Mutating a minibinder against a PqqD family protein

The target is a bacterial PqqD family protein.

Target sequence: MKIKTMEIYKDNKPISRSIDLYLESDKLILLSYDSCKGFSEERIITVEDIDSLKKAMNVESDDDLFNKIKADYSKADAVDQFVNFLTDHEVQYIYHRFTN

Starting binder sequence: GAFGKTRHKYTEGDSSFEFSVGREVDDDDDDDIEDLLEKAEDEEDLRYFLQKERLKNADPEDAEKLKKRFRKRRRFLDKFIRFLRRLRRRRRRR

All structures and outcomes here come from computation, and none has been measured experimentally.

Trial 1. The starting binder is the first reference. Its Ala2, in strand 1, has no steady target contact, and Glu43, in helix 1, rests against target Ile94. What does Ala2Arg + Glu43Gln do?

Prediction: The variant outperforms the reference in silico and replaces it. Gln43 keeps the old contact and adds hydrogen bonds to target Thr46 and His96. Arg2 finds no partner, so the new amide is the likelier contributor.

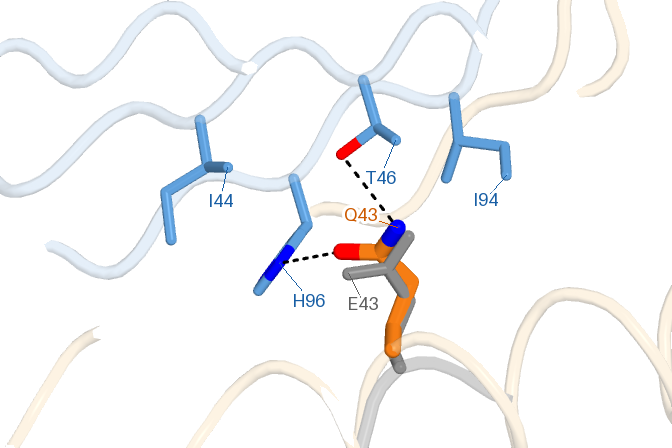
Glu43Gln beside target Thr46, Ile94 and His96, with the old side chain gray, the new one orange and target residues blue. In every panel, a dashed line is a polar contact in that particular model; the discussion ignores those that don't recur across predictions.

Trial 2. In binder strand 2, Phe19 touches target Ile94 and His96, and Ser20 pairs with target Tyr95. Leu50, in helix 1, meets target Tyr22 and Ile44. How does Phe19Ile + Ser20Tyr + Leu50Phe fare?

Prediction: Predicted binding is greatly reduced. These contacts persist, and Phe50 adds target Ile29 and Leu31, so the contacts do not explain the drop.

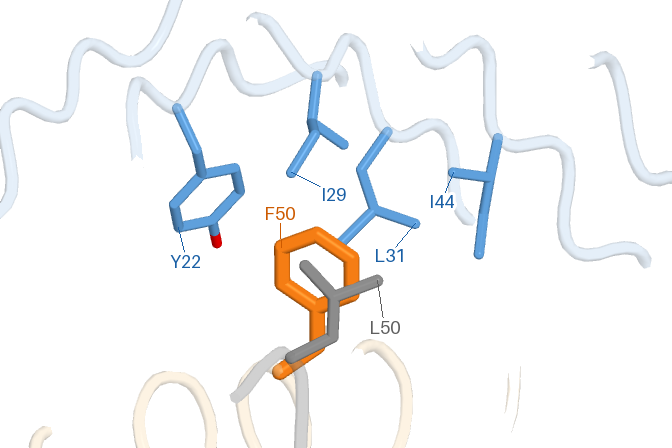
Leu50Phe among target Tyr22, Ile29, Leu31 and Ile44.

Trial 3. Binder Glu18, in strand 2, touches target Tyr95 and holds target Arg97 by a backbone hydrogen bond and a salt bridge. Arg69, in helix 2, contacts target Tyr33, Ser40 and Phe98. What follows from Glu18Leu + Arg69Lys?

Prediction: It underperforms badly in silico and cannot be placed reliably on the target. Leucine cannot form the salt bridge, a plausible cause, though the shorter lysine may contribute.

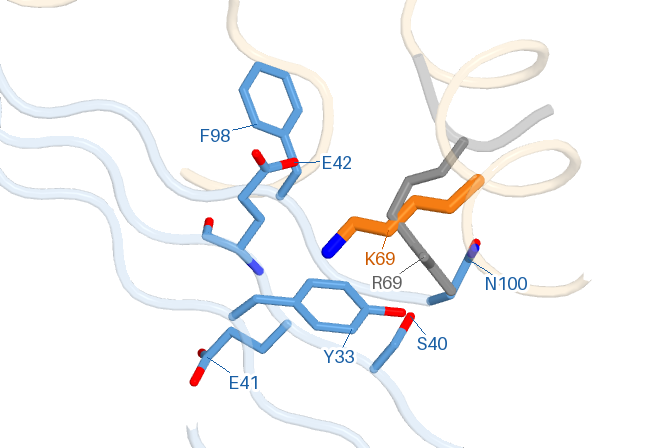
Arg69Lys with target Tyr33, Ser40 and Phe98.

Trial 4. In binder helix 2, Lys67 has no steady partner, while Arg73 forms a salt bridge with target Glu42 and lies against target Phe98. What about Lys67Arg + Arg73Gln?

Prediction: Predicted binding is essentially unchanged, and the reference stays. Gln73 still touches target Phe98 and hydrogen-bonds to Glu42, perhaps compensating for the lost salt bridge.

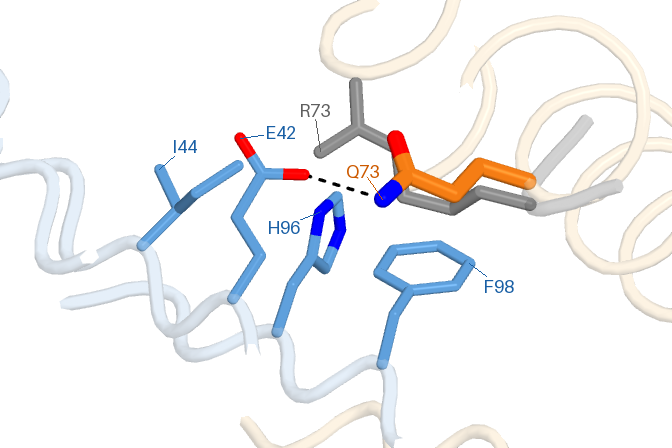
Arg73Gln near target Glu42 and Phe98.

Trial 5. Binder Phe3, in strand 1, lies against target Thr87 and Glu90 through Tyr93, and Arg69 hydrogen-bonds to target Ser40. How does Phe3His + Arg69Trp compare?

Prediction: It greatly underperforms the reference in silico. Trp69 reaches additional target residues, including Glu42 and Asn100, but His3 loses steady contact. Losing the phenyl ring's packing may outweigh anything tryptophan adds.

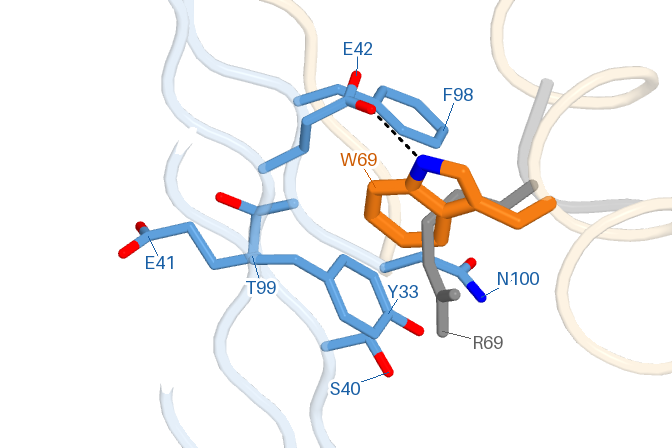
Arg69Trp beside target Tyr33, Glu42, Phe98 and Asn100.

Trial 6. Binder Ser15, in strand 2, contacts target Phe98 and Asn100; Ser20 meets target Tyr95; and Phe76, in helix 2, touches target Phe98. What does Ser15Trp + Ser20Tyr + Phe76Trp do?

Prediction: Modelled binding is sharply reduced. Trp15 loses target Phe98 and the hydrogen bond to Asn100, while Tyr20 adds target Tyr93 and Trp76 adds target Asn100. The combined bulk may fit poorly along the target's strand.

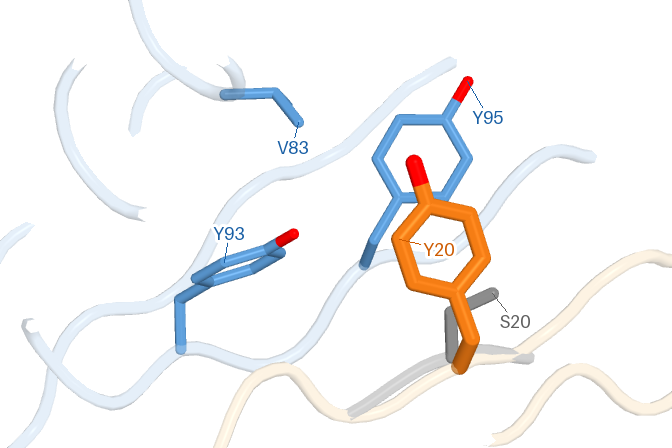
Ser20Tyr near target Val83, Tyr93 and Tyr95.

Trial 7. Binder Glu18 pairs with target Arg97, and Phe49, in helix 1, covers target Ile3, Tyr22, Glu24 and Ile29. What happens with Glu18Lys + Phe49Arg?

Prediction: The pair underperforms by a wide margin in silico. Arg49 trades the ring's packing for a salt bridge to target Glu24. Lys18 keeps the backbone bond but puts a positive charge beside target Arg97, probably causing repulsion.

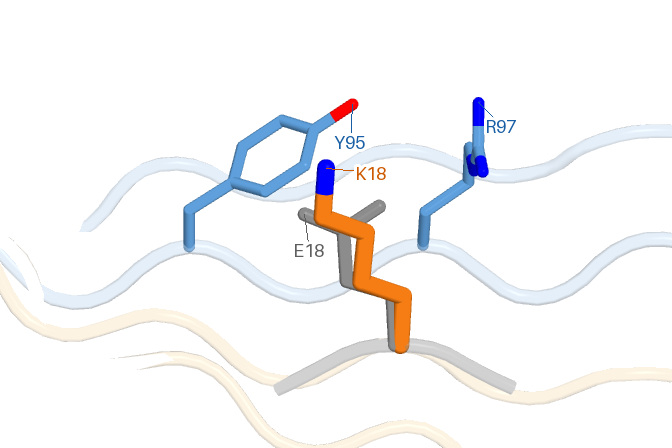
Glu18Lys beside target Tyr95 and Arg97.

Trial 8. In binder strand 2, Ser16 and Gly22 form backbone hydrogen bonds with target Thr99 and Tyr93, respectively. How does Ser16Thr + Gly22Ala fare?

Prediction: Predicted binding is improved, and this becomes the reference. Both bonds remain, and the Ala22 methyl group meets target Tyr93. Both new residues favor strand geometry more than their predecessors, which may steady the pairing.

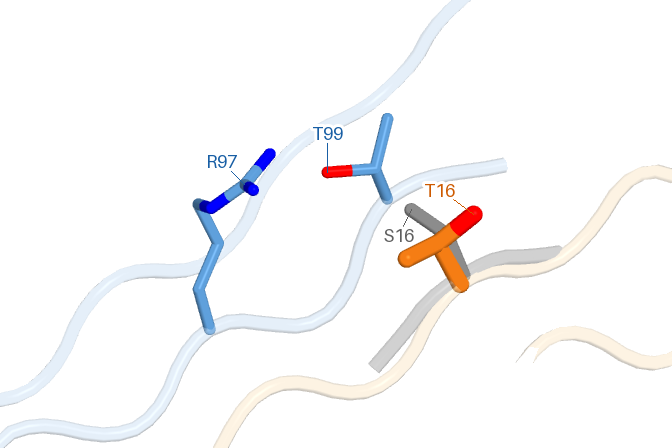
Ser16Thr near target Arg97 and Thr99.

Trial 9. Binder Phe3 touches target Thr87 and Glu90 through Gln92, while Arg73 now contacts target Ser40, Glu42, Phe98 and Asn100. What follows from Phe3Lys + Arg73Ile?

Prediction: Computed binding is greatly reduced. Lys3 retains only target Glu90, and Ile73 only target Phe98. Lost aromatic packing and lost polar bonds could both matter.

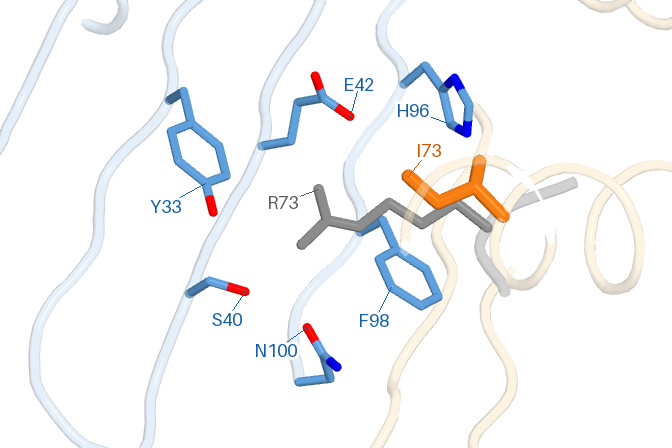
Arg73Ile among target Ser40, Glu42, Phe98 and Asn100.

Trial 10. Binder Ser20 pairs with target Tyr95, and Leu77, in helix 2, just grazes target Phe98. What about Ser20Leu + Leu77Val?

Prediction: The variant roughly matches the reference in silico and is not kept. Leu20 preserves the backbone bond and adds target Tyr93, while Val77 has no steady contact. The serine hydroxyl seems dispensable.

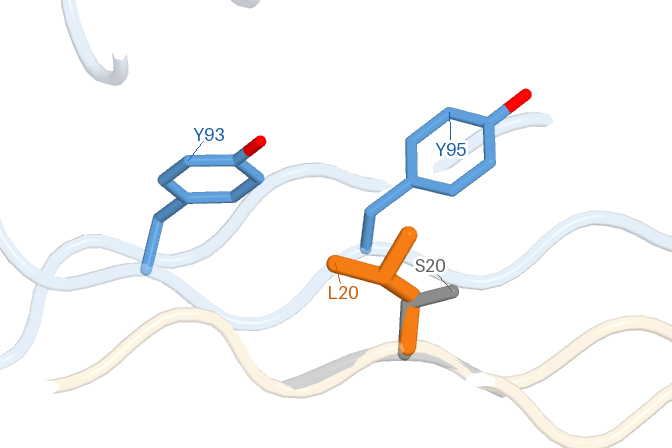
Ser20Leu beside target Tyr93 and Tyr95.

Trial 11. Binder Phe19 meets target Ile94 and His96. In helix 1, Leu46 touches target Ile29 and Thr46, and Arg47 contacts target Glu42 and His96. How does Phe19Tyr + Leu46Lys + Arg47Lys compare?

Prediction: It underperforms severely in silico. Tyr19 keeps its neighbors, and Lys47 hydrogen-bonds to target His96 but loses the salt bridge to Glu42. Lys46 gives up its packing and approaches target Lys27, a likely source of repulsion.

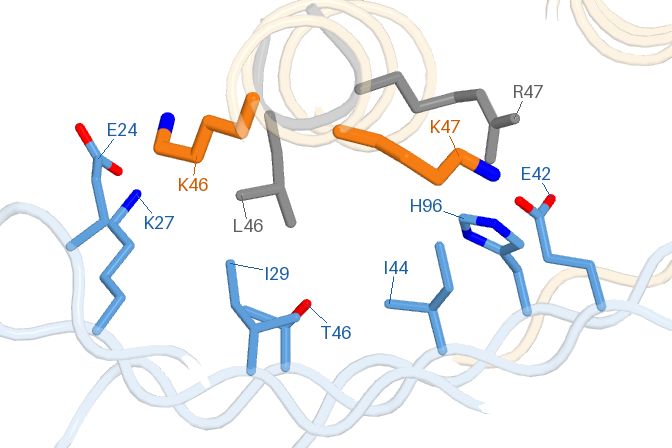
Leu46Lys + Arg47Lys near target Lys27, Ile29, Glu42 and His96.

Trial 12. Binder Arg47 and Arg73 both form salt bridges with target Glu42, and Phe49 touches target Ile3, Tyr22 and Glu24. What does Arg47Asn + Phe49Arg + Arg73Gln do?

Prediction: Modelled binding is improved, and all three mutations enter the reference. Asn47 makes only marginal contact, Gln73 keeps target Phe98, and Arg49 forms a salt bridge with target Glu24. That bridge may help, though no mutation is isolated. In hindsight, Glu18Lys looks the likelier problem in trial 7.

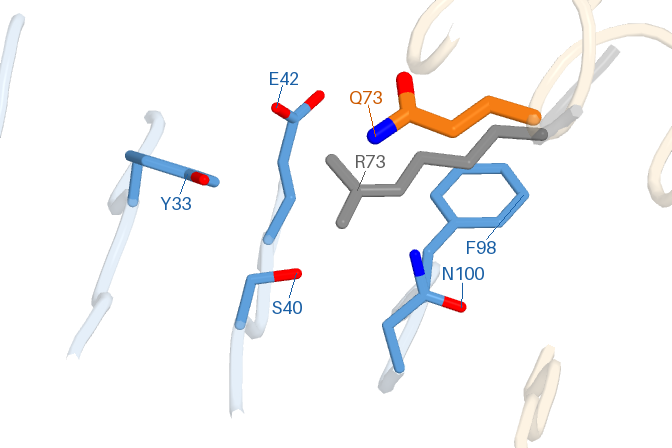
Arg73Gln among target Ser40, Glu42, Phe98 and Asn100.

Trial 13. Binder Glu18 holds its salt bridge to target Arg97, and Leu46 rests against target Glu24, Ile29 and Thr46. What happens with Glu18Arg + Leu46Glu?

Prediction: Predicted binding is drastically reduced, and no dependable bound arrangement emerges. Each mutation could bring like charges together, Arg18 with target Arg97 and Glu46 with target Glu24.

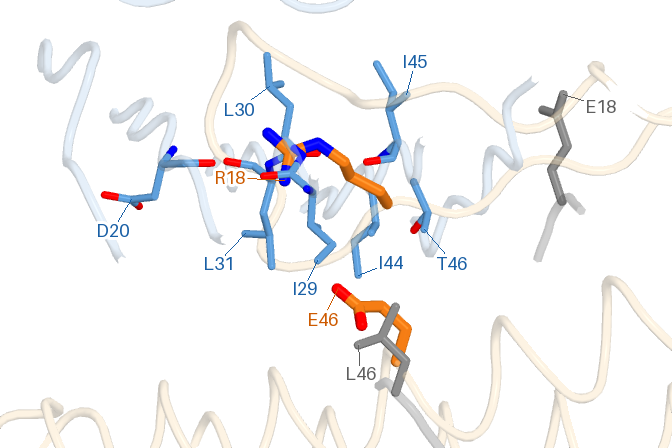
Glu18Arg + Leu46Glu superimposed on the reference's pose, with target Ile29, Leu31, Ile44 and Thr46.

Trial 14. Binder Phe3 covers target Glu90 through Gln92, and Gln43 hydrogen-bonds to target Thr46 and His96. How does Phe3Ala + Gln43Asn fare?

Prediction: In silico, it underperforms heavily. Ala3 loses steady contact, and Asn43 only brushes the target. Both side chains are probably too short to engage their former partners.

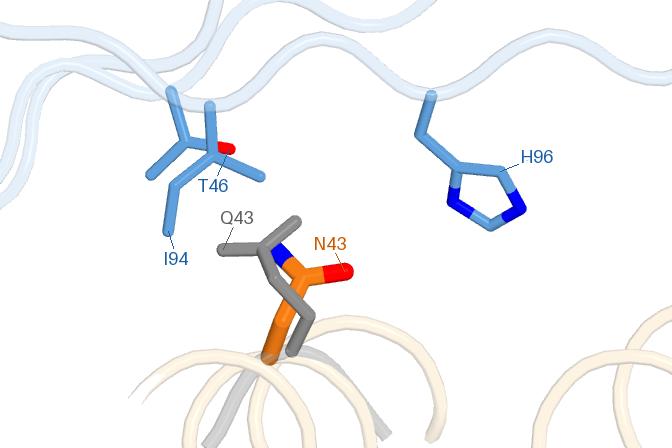
Gln43Asn beside target Thr46, Ile94 and His96.

Trial 15. Binder Asp14, in a loop, grazes target Thr99 and Asn100. Lys39, in helix 1, forms a salt bridge with target Glu48 and touches target Ile94. What about Asp14Asn + Lys39Arg?

Prediction: Computed binding is about the same, so the reference stands. The contacts persist, suggesting that either positive side chain serves at position 39.

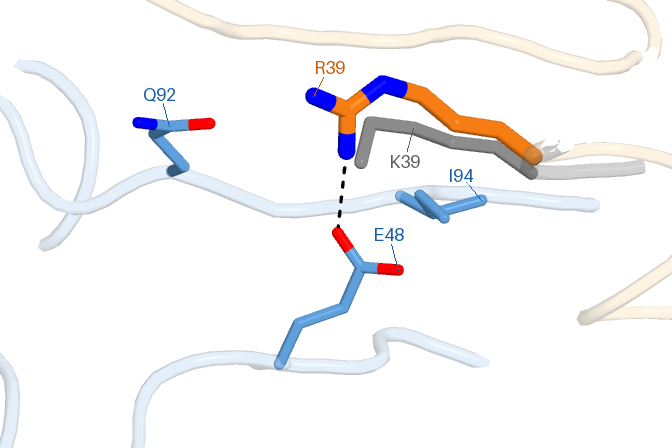
Lys39Arg near target Glu48, Gln92 and Ile94.

Trial 16. In binder helix 1, Asp42 sits near the like charge of target Glu48, Arg49 pairs with target Glu24, and Leu50 touches target Tyr22 and Ile29. What follows from Asp42Gly + Arg49Lys + Leu50Ala?

Prediction: The reference stays, with predicted binding practically unchanged. Lys49 preserves the salt bridge, Gly42 removes the like charge, and Ala50 retains only target Tyr22. Gains and losses may cancel.

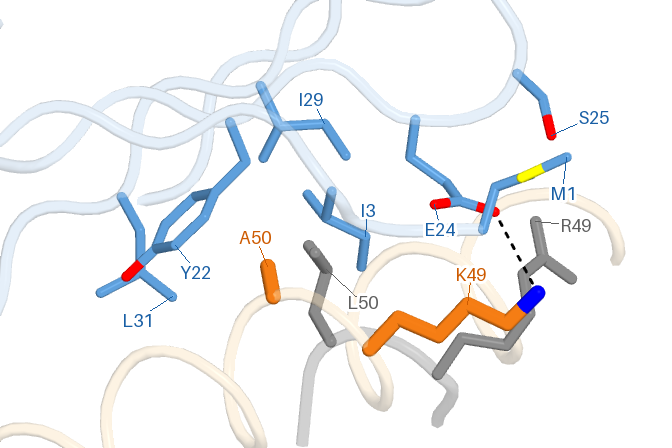
Arg49Lys + Leu50Ala beside target Tyr22, Glu24 and Ile29.

Trial 17. Along binder strand 2, Glu18 contacts target Tyr95 and Arg97, Phe19 meets target Ile94 and His96, and Ala22 pairs with target Tyr93. How does Glu18Asp + Phe19Tyr + Ala22Ile compare?

Prediction: It underperforms the reference in silico. Tyr19 and Ile22 keep the same partners, while Asp18 retains the salt bridge and backbone bond but loses its packing. Glutamate's length may matter, although the other mutations could share responsibility.

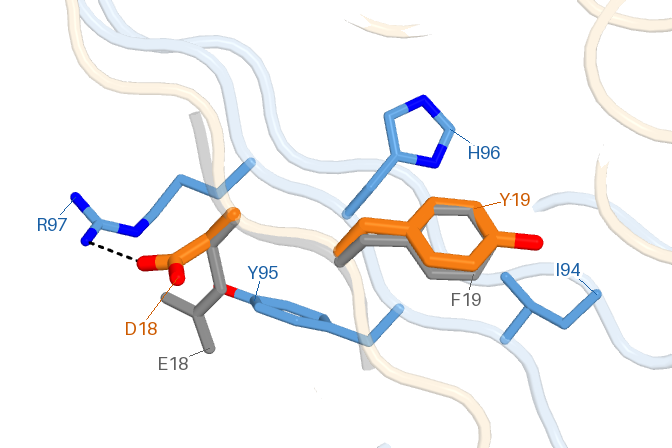
Glu18Asp + Phe19Tyr along target Ile94 through Arg97.

Trial 18. Binder Lys9, in strand 1, lies near the positive charge of target Arg97, and Leu50 touches target Tyr22 and Ile29. What does Lys9Val + Leu50Met do?

Prediction: It performs much like the reference in silico and is not retained. Met50 keeps both contacts and Val9 has no steady partner, suggesting that the removed repulsion is minor.

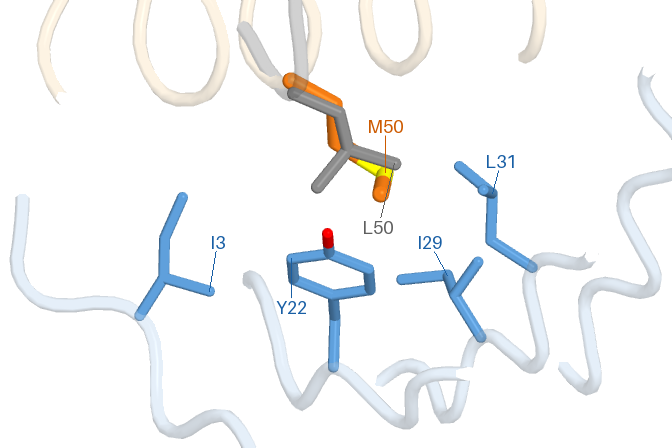
Leu50Met among target Ile3, Tyr22, Ile29 and Leu31.

Trial 19. Binder Ser20 pairs with target Tyr95. Arg54, in helix 1, touches target Tyr22 and Leu31 and forms a salt bridge with target Glu42. What happens with Ser20Gln + Arg54Tyr?

Prediction: Modelled binding is effectively unchanged, leaving the reference in place. Gln20 adds a hydrogen bond to target Tyr93, while Tyr54 switches to target Ser18 and Tyr33. The new contacts may offset those lost.

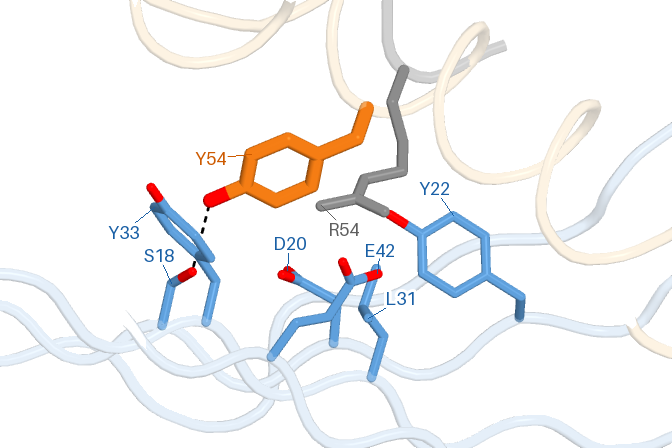
Arg54Tyr near target Ser18, Tyr22, Tyr33 and Glu42.

The best design is the one from trial 12, which far outperforms the starting binder in silico. It carries Ala2Arg + Ser16Thr + Gly22Ala + Glu43Gln + Arg47Asn + Phe49Arg + Arg73Gln.

Final binder sequence: GRFGKTRHKYTEGDSTFEFSVAREVDDDDDDDIEDLLEKAEDQEDLNYRLQKERLKNADPEDAEKLKKRFRKQRRFLDKFIRFLRRLRRRRRRR

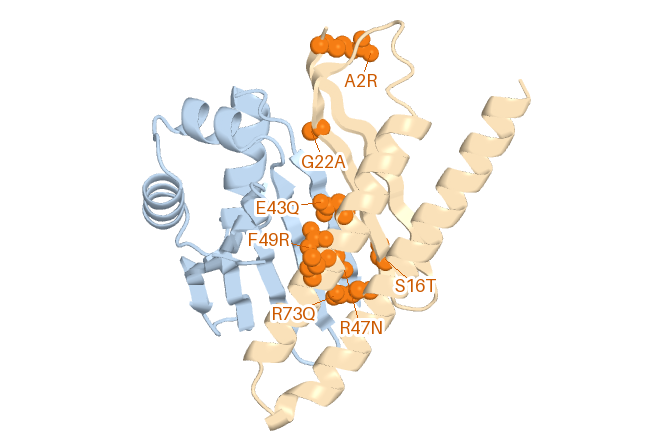
The final complex, with the target pale blue, the binder pale orange and side chains that differ from the start as orange spheres.

Because mutations always come in groups here, preferences at single positions are inferences. The predictions favor a binder strand paired with target Tyr93 through Thr99, carrying Thr16, Phe19, Ala22 and especially Glu18, whose charge and length suit target Arg97. They also favor binder Phe3 against target Glu90 through Gln92. On the binder's helices, they favor Gln43 reaching target Thr46 and His96, hydrophobic Leu46 against target Ile29, Arg69 by target Tyr33, Phe76 on target Phe98, and positive side chains at 39 and 49 facing target Glu48 and Glu24.

Binder position 20 appears to tolerate leucine or glutamine, and position 50 alanine or methionine. The predictions argue against removing or reversing the charge at 18, placing either charge at 46, replacing Phe3 or shortening Gln43, and every variant with tyrosine at 19 or 20 underperforms in silico.